Mutational analysis of a minibinder against a Eubacteriales helix-turn-helix protein

The starting design was a 65-residue, two-helix minibinder modeled against a helix-turn-helix domain-containing protein from Eubacteriales. Nothing was measured experimentally: all structures and binding effects were predicted by computation.

Target sequence: MSINERFFKTLEEKGIKASEIAKALNVNNSIISAWKTRGTNPPIEYTVQICKLLGISIEYYITGKDSNELSDEEQELLNFYRQLPEKEQLRELGRLEARAEMFKGKLSESKIG

Starting design: SKEYMEILRRKAKSFRELGESIAEYVVENGVGDPDKDEVLPMIQFLFRTARFLSAALKLEEAEAQ

Predicted starting complex, target first:
Amino acid sequence: MSINERFFKTLEEKGIKASEIAKALNVNNSIISAWKTRGTNPPIEYTVQICKLLGISIEYYITGKDSNELSDEEQELLNFYRQLPEKEQLRELGRLEARAEMFKGKLSESKIG
Amino acid sequence: SKEYMEILRRKAKSFRELGESIAEYVVENGVGDPDKDEVLPMIQFLFRTARFLSAALKLEEAEAQ
Repeated sequence: MSINERFFKTLEEKGIKASEIAKALNVNNSIISAWKTRGTNPPIEYTVQICKLLGISIEYYITGKDSNELSDEEQELLNFYRQLPEKEQLRELGRLEARAEMFKGKLSESKIG
Repeated sequence: SKEYMEILRRKAKSFRELGESIAEYVVENGVGDPDKDEVLPMIQFLFRTARFLSAALKLEEAEAQ
């Protein structure tokens, strides 16, 4: 399920009108309709406001999963990961952190040139 | 080990908080070039990693009991 599909499904399930979203985001109703018609995700800049309006977490909105849910593929990967010696598990954690730190650096450079 | 469980707990929290912070950052600052197409995948990566580590922690805690 895409972010687009989850957005519109959540609106329907919670009885939230597209006009309420448009008003809160200060956009024309036609913009919301265009997202549905084109199958495009709402712009990422609206994520925090949308999640507040829908009463859902940012994590669920972005991933479609609560904080404890894994797919079958992810569970299999976890099982393999846990078979590694603890030192190798820590090494893999370090690689994940390095990737995150690189992205943080990119954001800092973009913010203030 | 108990030390390892604490590492997992701290890292899972850190990844999750960073994902949320990036979402908040783009509200105020927008998405700059050339990183425009990387923002959503990075947020997804951070939340998926946090979930994975939280699951690992639960299994470690279950085995400790």

The binder's first helix ran along the target's C-terminal helix, from E86 to L107, then reached target I44, V48 and I58. Its second helix extended from target I44 and I62 to L78 and R82. Each mutant was compared with the baseline, the best design up to that point. All mutations were in the binder.

The first mutant, I7R/Q44E, altered residues resting on target L90 and I62, respectively. When it was modeled, the complex was destabilized. R7 reached target L90 and L93 and E44 stayed on I62, so the cost may have come from placing charge beside hydrophobic side chains.

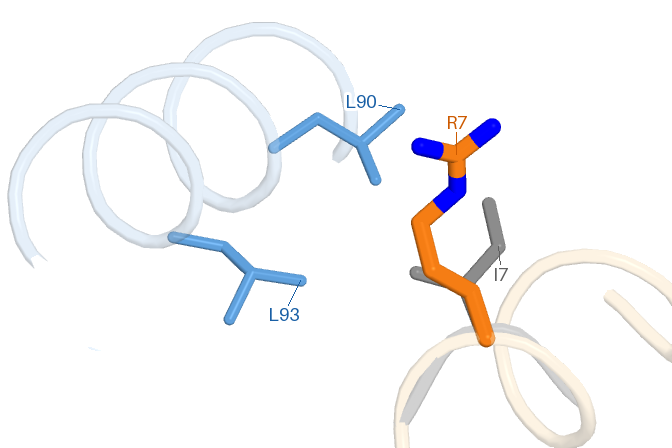
I7R near target L90 and L93, with the old side chain gray, the new one orange and target residues blue. Throughout, dashed lines are the polar contacts of just the one model drawn; the discussion ignores those that don't recur across predictions.

Y4Q/D35P replaced a tyrosine that lay against target E86, Q89 and L90 and hydrogen-bonded to Y81 and Q89, and an aspartate that grazed K106 and S110. The predicted interaction was weaker. Q4 retained target E86 and Q89 but lost Y81 and L90, perhaps covering the leucine poorly, while P35 made no lasting contact.

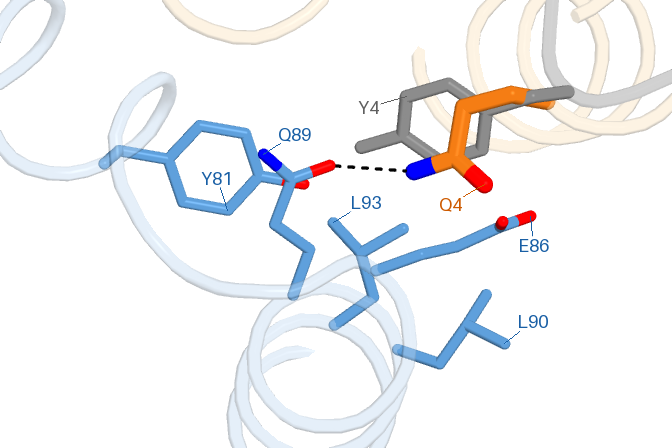
Y4Q with target Y81, E86, Q89 and L90.

In E38D/F45Q/L46V/F47E, the original residues had, in order, paired with target K106, covered L96 and R99, skimmed A100, and rested on I58, E59, I62 and T63. The modeled complex formed far less readily. No reliable binding arrangement emerged, plausibly because two interface aromatics became polar at once.

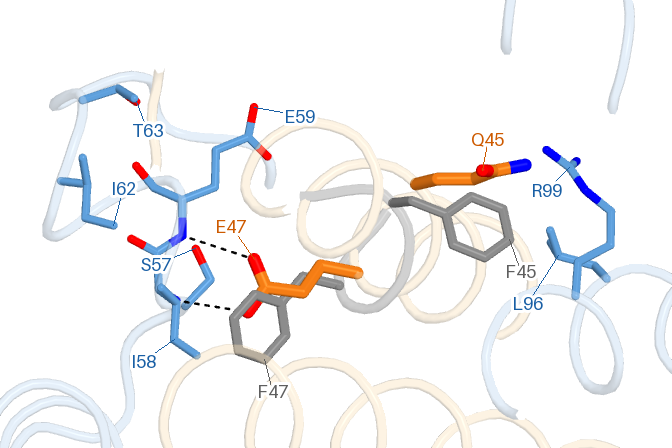
F47E and F45Q with target I58, I62, L96 and R99.

E38L/R51L removed salt bridges to target K106 and E74, along with an arginine hydrogen bond to the E69 backbone. The binder was predicted to bind with roughly unchanged strength. L38 met target F103 and L51 met N68 and L70, so nonpolar contact may have offset the lost pairs.

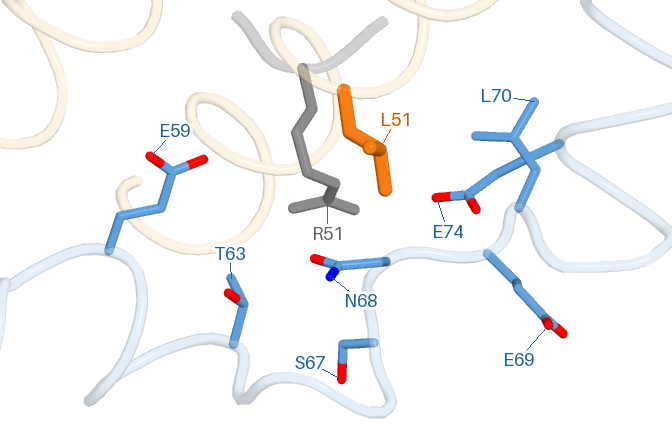
R51L with target N68, E69, L70 and E74.

P34L/K36D changed residues around the start of the second helix, neither in steady contact with the target. Predicted affinity went up, and this mutant became the baseline. L34 settled against target L107, while D36 touched I44 and hydrogen-bonded to its backbone. Aspartate suits the exposed amides at the start of a helix, where I44 lies, although either mutation could have supplied the gain.

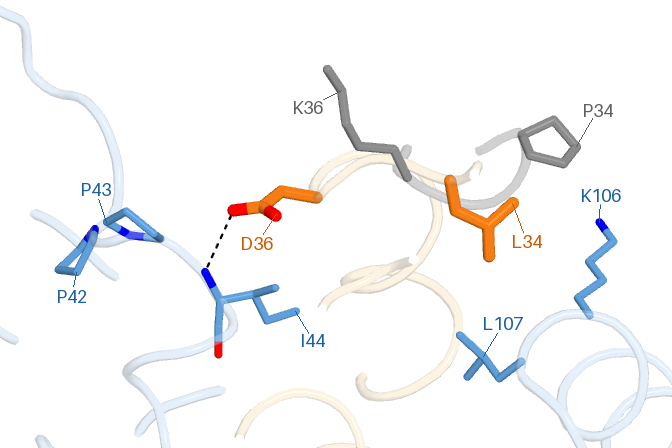
P34L and K36D with target P43, I44, K106 and L107.

Y25H/A55P altered a tyrosine lying on target L107 and I112 and an alanine against L70. The variant was predicted to be strongly affinity-lowering. H25 only brushed target L107 and K111. P55 still met target L70, but proline lacks an amide hydrogen and may have strained the second helix.

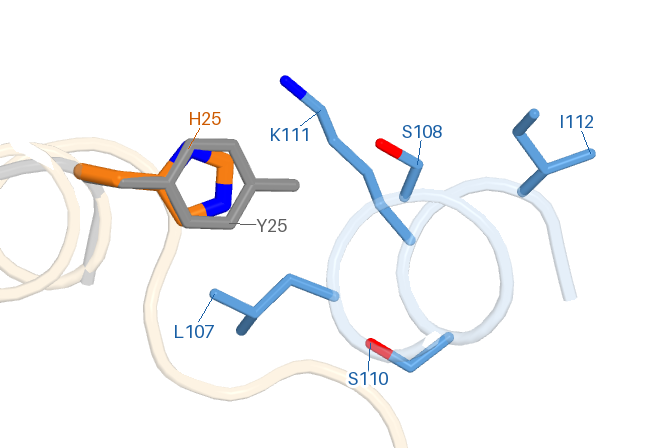
Y25H with target L107, K111 and I112.

L18A/L46F/R51Y/E63D changed leucines touching target K104 and A100, an arginine now paired with both E59 and E74, and a glutamate paired with R82. In the model, the complex was greatly destabilized. A18 nearly lost target K104, F46 reached it, and D63 kept its pairing. Y51 traded salt bridges for hydrogen bonds around target E59, T63 and K65. No single cause could be separated.

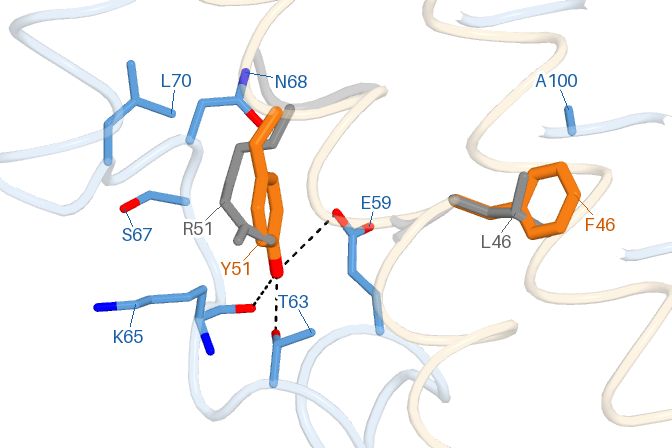
R51Y and L46F with target E59, T63, K65 and A100.

F45T/E60L replaced a ring covering target L96, R99 and F103, and a glutamate bridging to R82 but close to E86. Relative to the baseline, the predicted interaction was neither clearly stronger nor weaker. T45 kept only target L96, and L60 hardly reached R82. Relief of repulsion from target E86 may have balanced these losses.

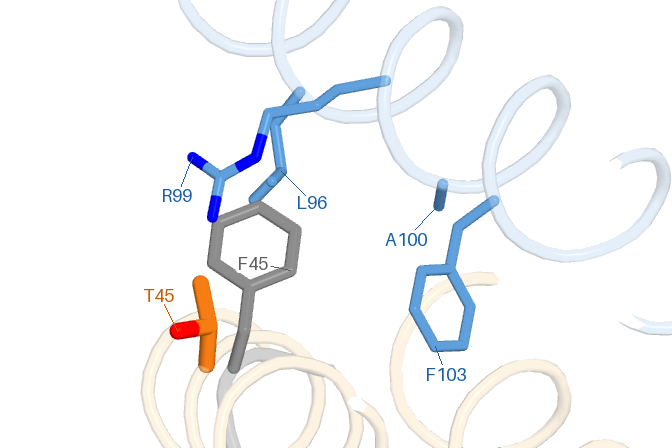
F45T with target L96, R99 and F103.

A23F/V39I enlarged residues facing target I58 and I44, respectively. The complex was predicted to form less readily. F23 spread across target I44, T47, V48, I58 and I62, and I39 remained on I44. Binder L40 and I43 both lost that isoleucine, suggesting that the added bulk displaced existing packing.

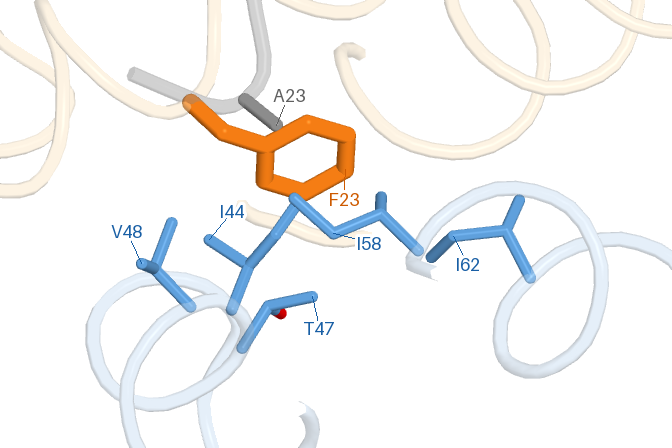
A23F with target I44, T47, V48, I58 and I62.

In S1F/L40V/R48K/R51N, the serine had hydrogen-bonded to target E86, the leucine had nestled among I3, I44 and I62, and the arginines had lain near E74, with R51 bridging to it and E59. The binder was expected to bind less strongly. F1 lost contact, K48 remained peripheral, and N51 bonded to the target's N68 and E69 backbone instead of forming salt bridges. V40 scarcely reached its partners, possibly leaving a hydrophobic gap.

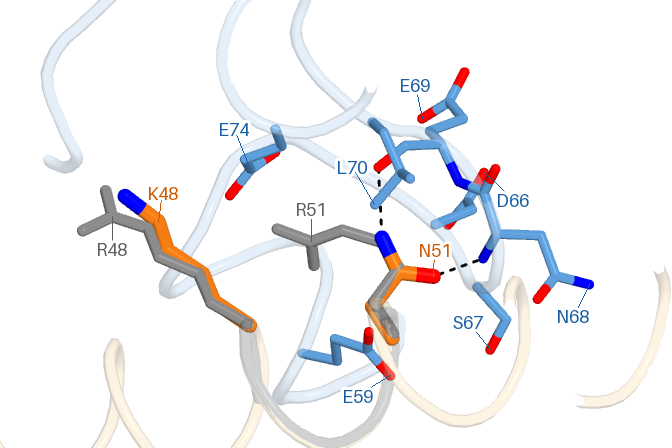
R51N and R48K with target E59, N68, E69 and E74.

F47E/E60F replaced the ring lying on target I58, E59, I62 and T63 and a salt-bridge partner of R82. Predicted affinity fell sharply. F60 lay against target R82, while E47 hydrogen-bonded to the I58 and E59 backbone but left I62. Both mutants carrying F47E fared badly, consistent with a hydrophobic site poorly suited to an acid.

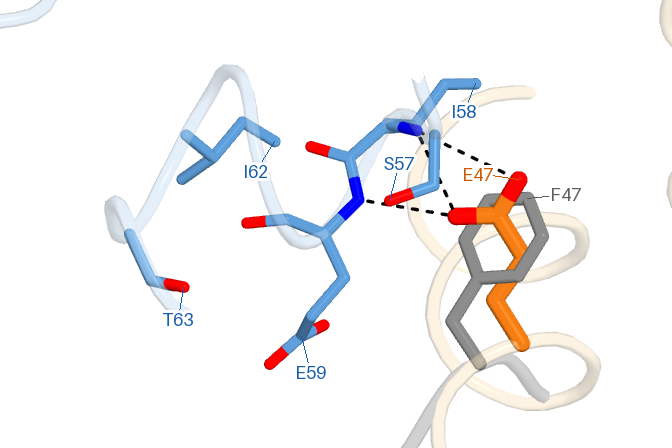
F47E with target I58, E59, I62 and T63.

V26A/Q44L/R51L/S54K altered residues touching target I44, I62 and the E59 to E74 region, plus a serine without steady contact. The predictions classed it as strongly affinity-lowering. A26 lost target I44, L44 stayed on I62, L51 met N68 and L70, and K54 found no partner. Since R51L had been tolerated in an earlier background, uncovering target I44 may have contributed.

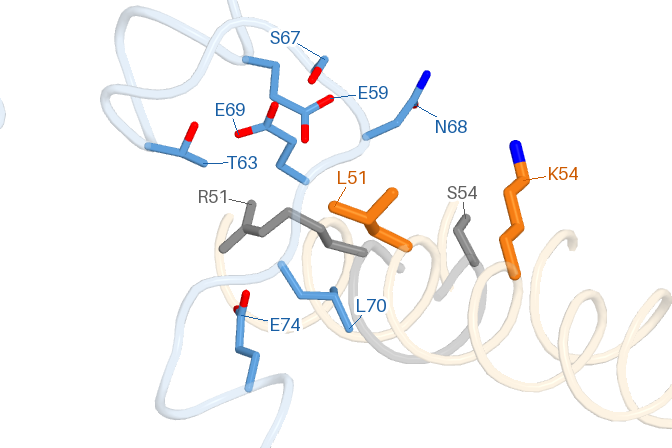
R51L and S54K with target E59, N68, L70 and E74.

Y4L/K11L/V31T/A50S changed the tyrosine by target Y81 and L90, a lysine paired with E97, a valine grazing I44, and an alanine without lasting contact. The modeled complex was stabilized, and this mutant became the baseline. L4 lay on target E86 and L90, L11 on L93 and E97, and the T31 backbone bonded to S110, while S50 remained unengaged. Binder L8 also met target L93, and binder R10 took over the E97 salt bridge. The leucines probably suited this hydrophobic helical face, though no mutation was tested alone.

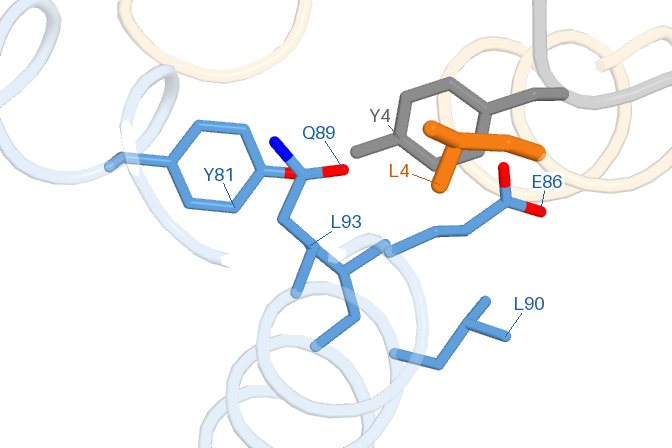
Y4L with target Y81, E86, L90 and L93.

V27A/Q44E altered residues against target V48 and I62. The predicted interaction was about as strong as the baseline's. Both contacts survived, suggesting some latitude at these positions and pointing toward I7R as the likelier liability in the first mutant.

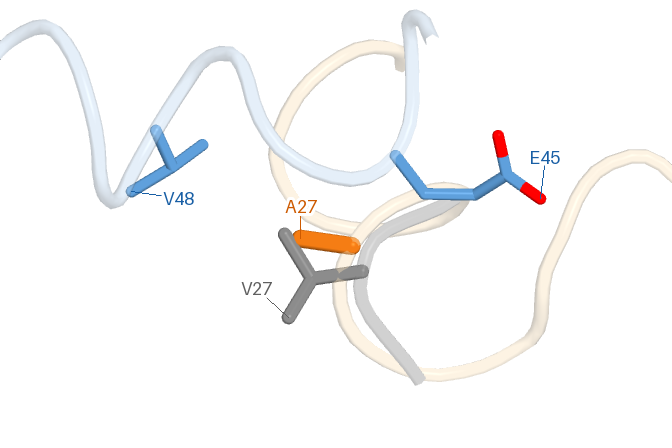
V27A with target E45 and V48.

L8M/I43Y replaced a leucine on target L93 and an isoleucine on I44 and I62. The computed complex formed much less readily. M8 shifted to target Y81, while Y43 kept the same partners. Binder A23 lost target I58, hinting that the ring crowded this patch.

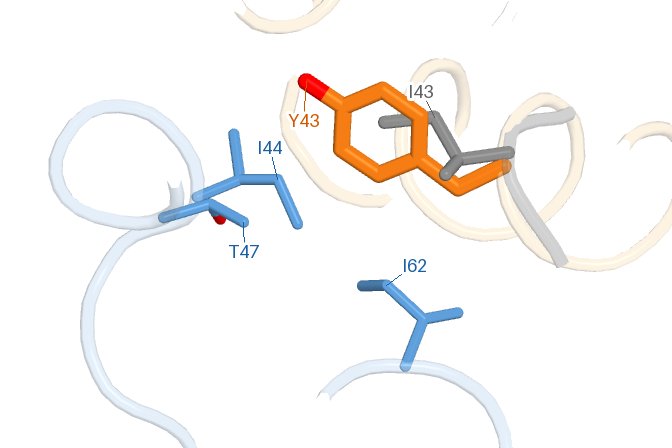
I43Y with target I44, T47 and I62.

In S1H/I7W/L34M/Q44G, the original residues had hydrogen-bonded to target E86, skirted L90 and L93, lain on K106 and S110, and touched I62. The binder was predicted to bind far less strongly. H1 bonded to target E86 through its backbone, W7 met L93 and G94, and M34 moved to I112. G44 nearly lost target I62, and binder F47 lost it too, so glycine may have loosened this helical segment.

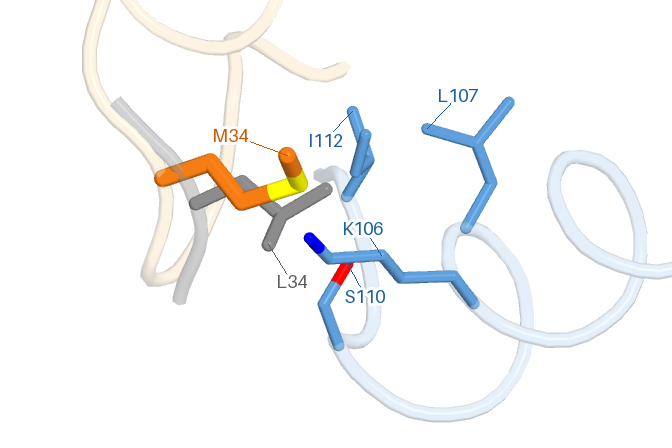
L34M with target K106, L107, S110 and I112.

T31V/L46G changed a threonine whose backbone bonded to target S110 and a leucine on A100 and F103. Predicted affinity stayed about the same. V31 kept the bond, which needs no particular side chain. G46 lost contact, but binder L18 reached target A100, perhaps compensating.

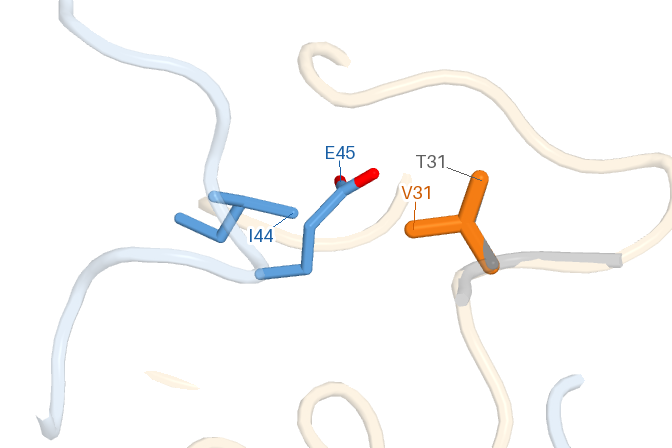
T31V with target I44 and E45.

The best design therefore combined P34L/K36D with Y4L/K11L/V31T/A50S. It was predicted to bind far better than the starting design, with a confidently modeled interface.

Final design: SKELMEILRRLAKSFRELGESIAEYVVENGTGDLDDDEVLPMIQFLFRTSRFLSAALKLEEAEAQ

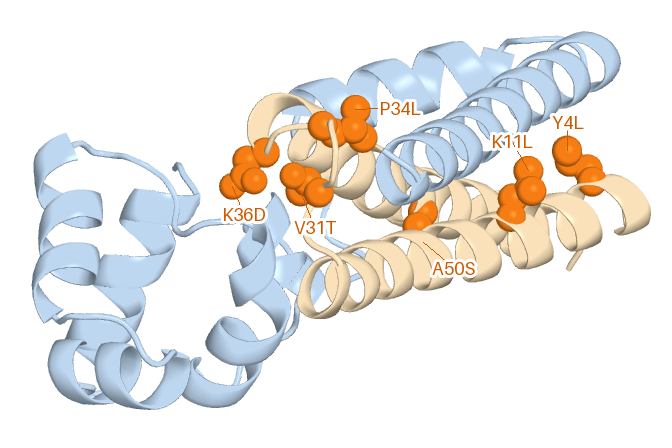
The final complex, with the target pale blue, the binder pale orange and side chains differing from the start as orange spheres.

Overall, the predictions favored close hydrophobic cover of the target's I44, I58 and I62 patch by binder A23, V26, L40, I43 and F47. Along the target's C-terminal helix they favored leucines at binder positions 4, 8, 11 and 34, with R10 pairing with target E97. An aspartate at binder position 36 suited the target's I44 backbone. Binder F52 on target L77, L78 and Y81 was retained but never varied, and R51 engaged the target's acidic E59 and E74, though it was not always essential. Binder positions 27, 31, 45, 46 and 60 tolerated some substitution. Since mutations always came in groups, the cautions are inferences: the predictions disfavored an acid at binder position 47, aromatic bulk at 23 or 43, smaller side chains at 26 or 40, and proline at 55.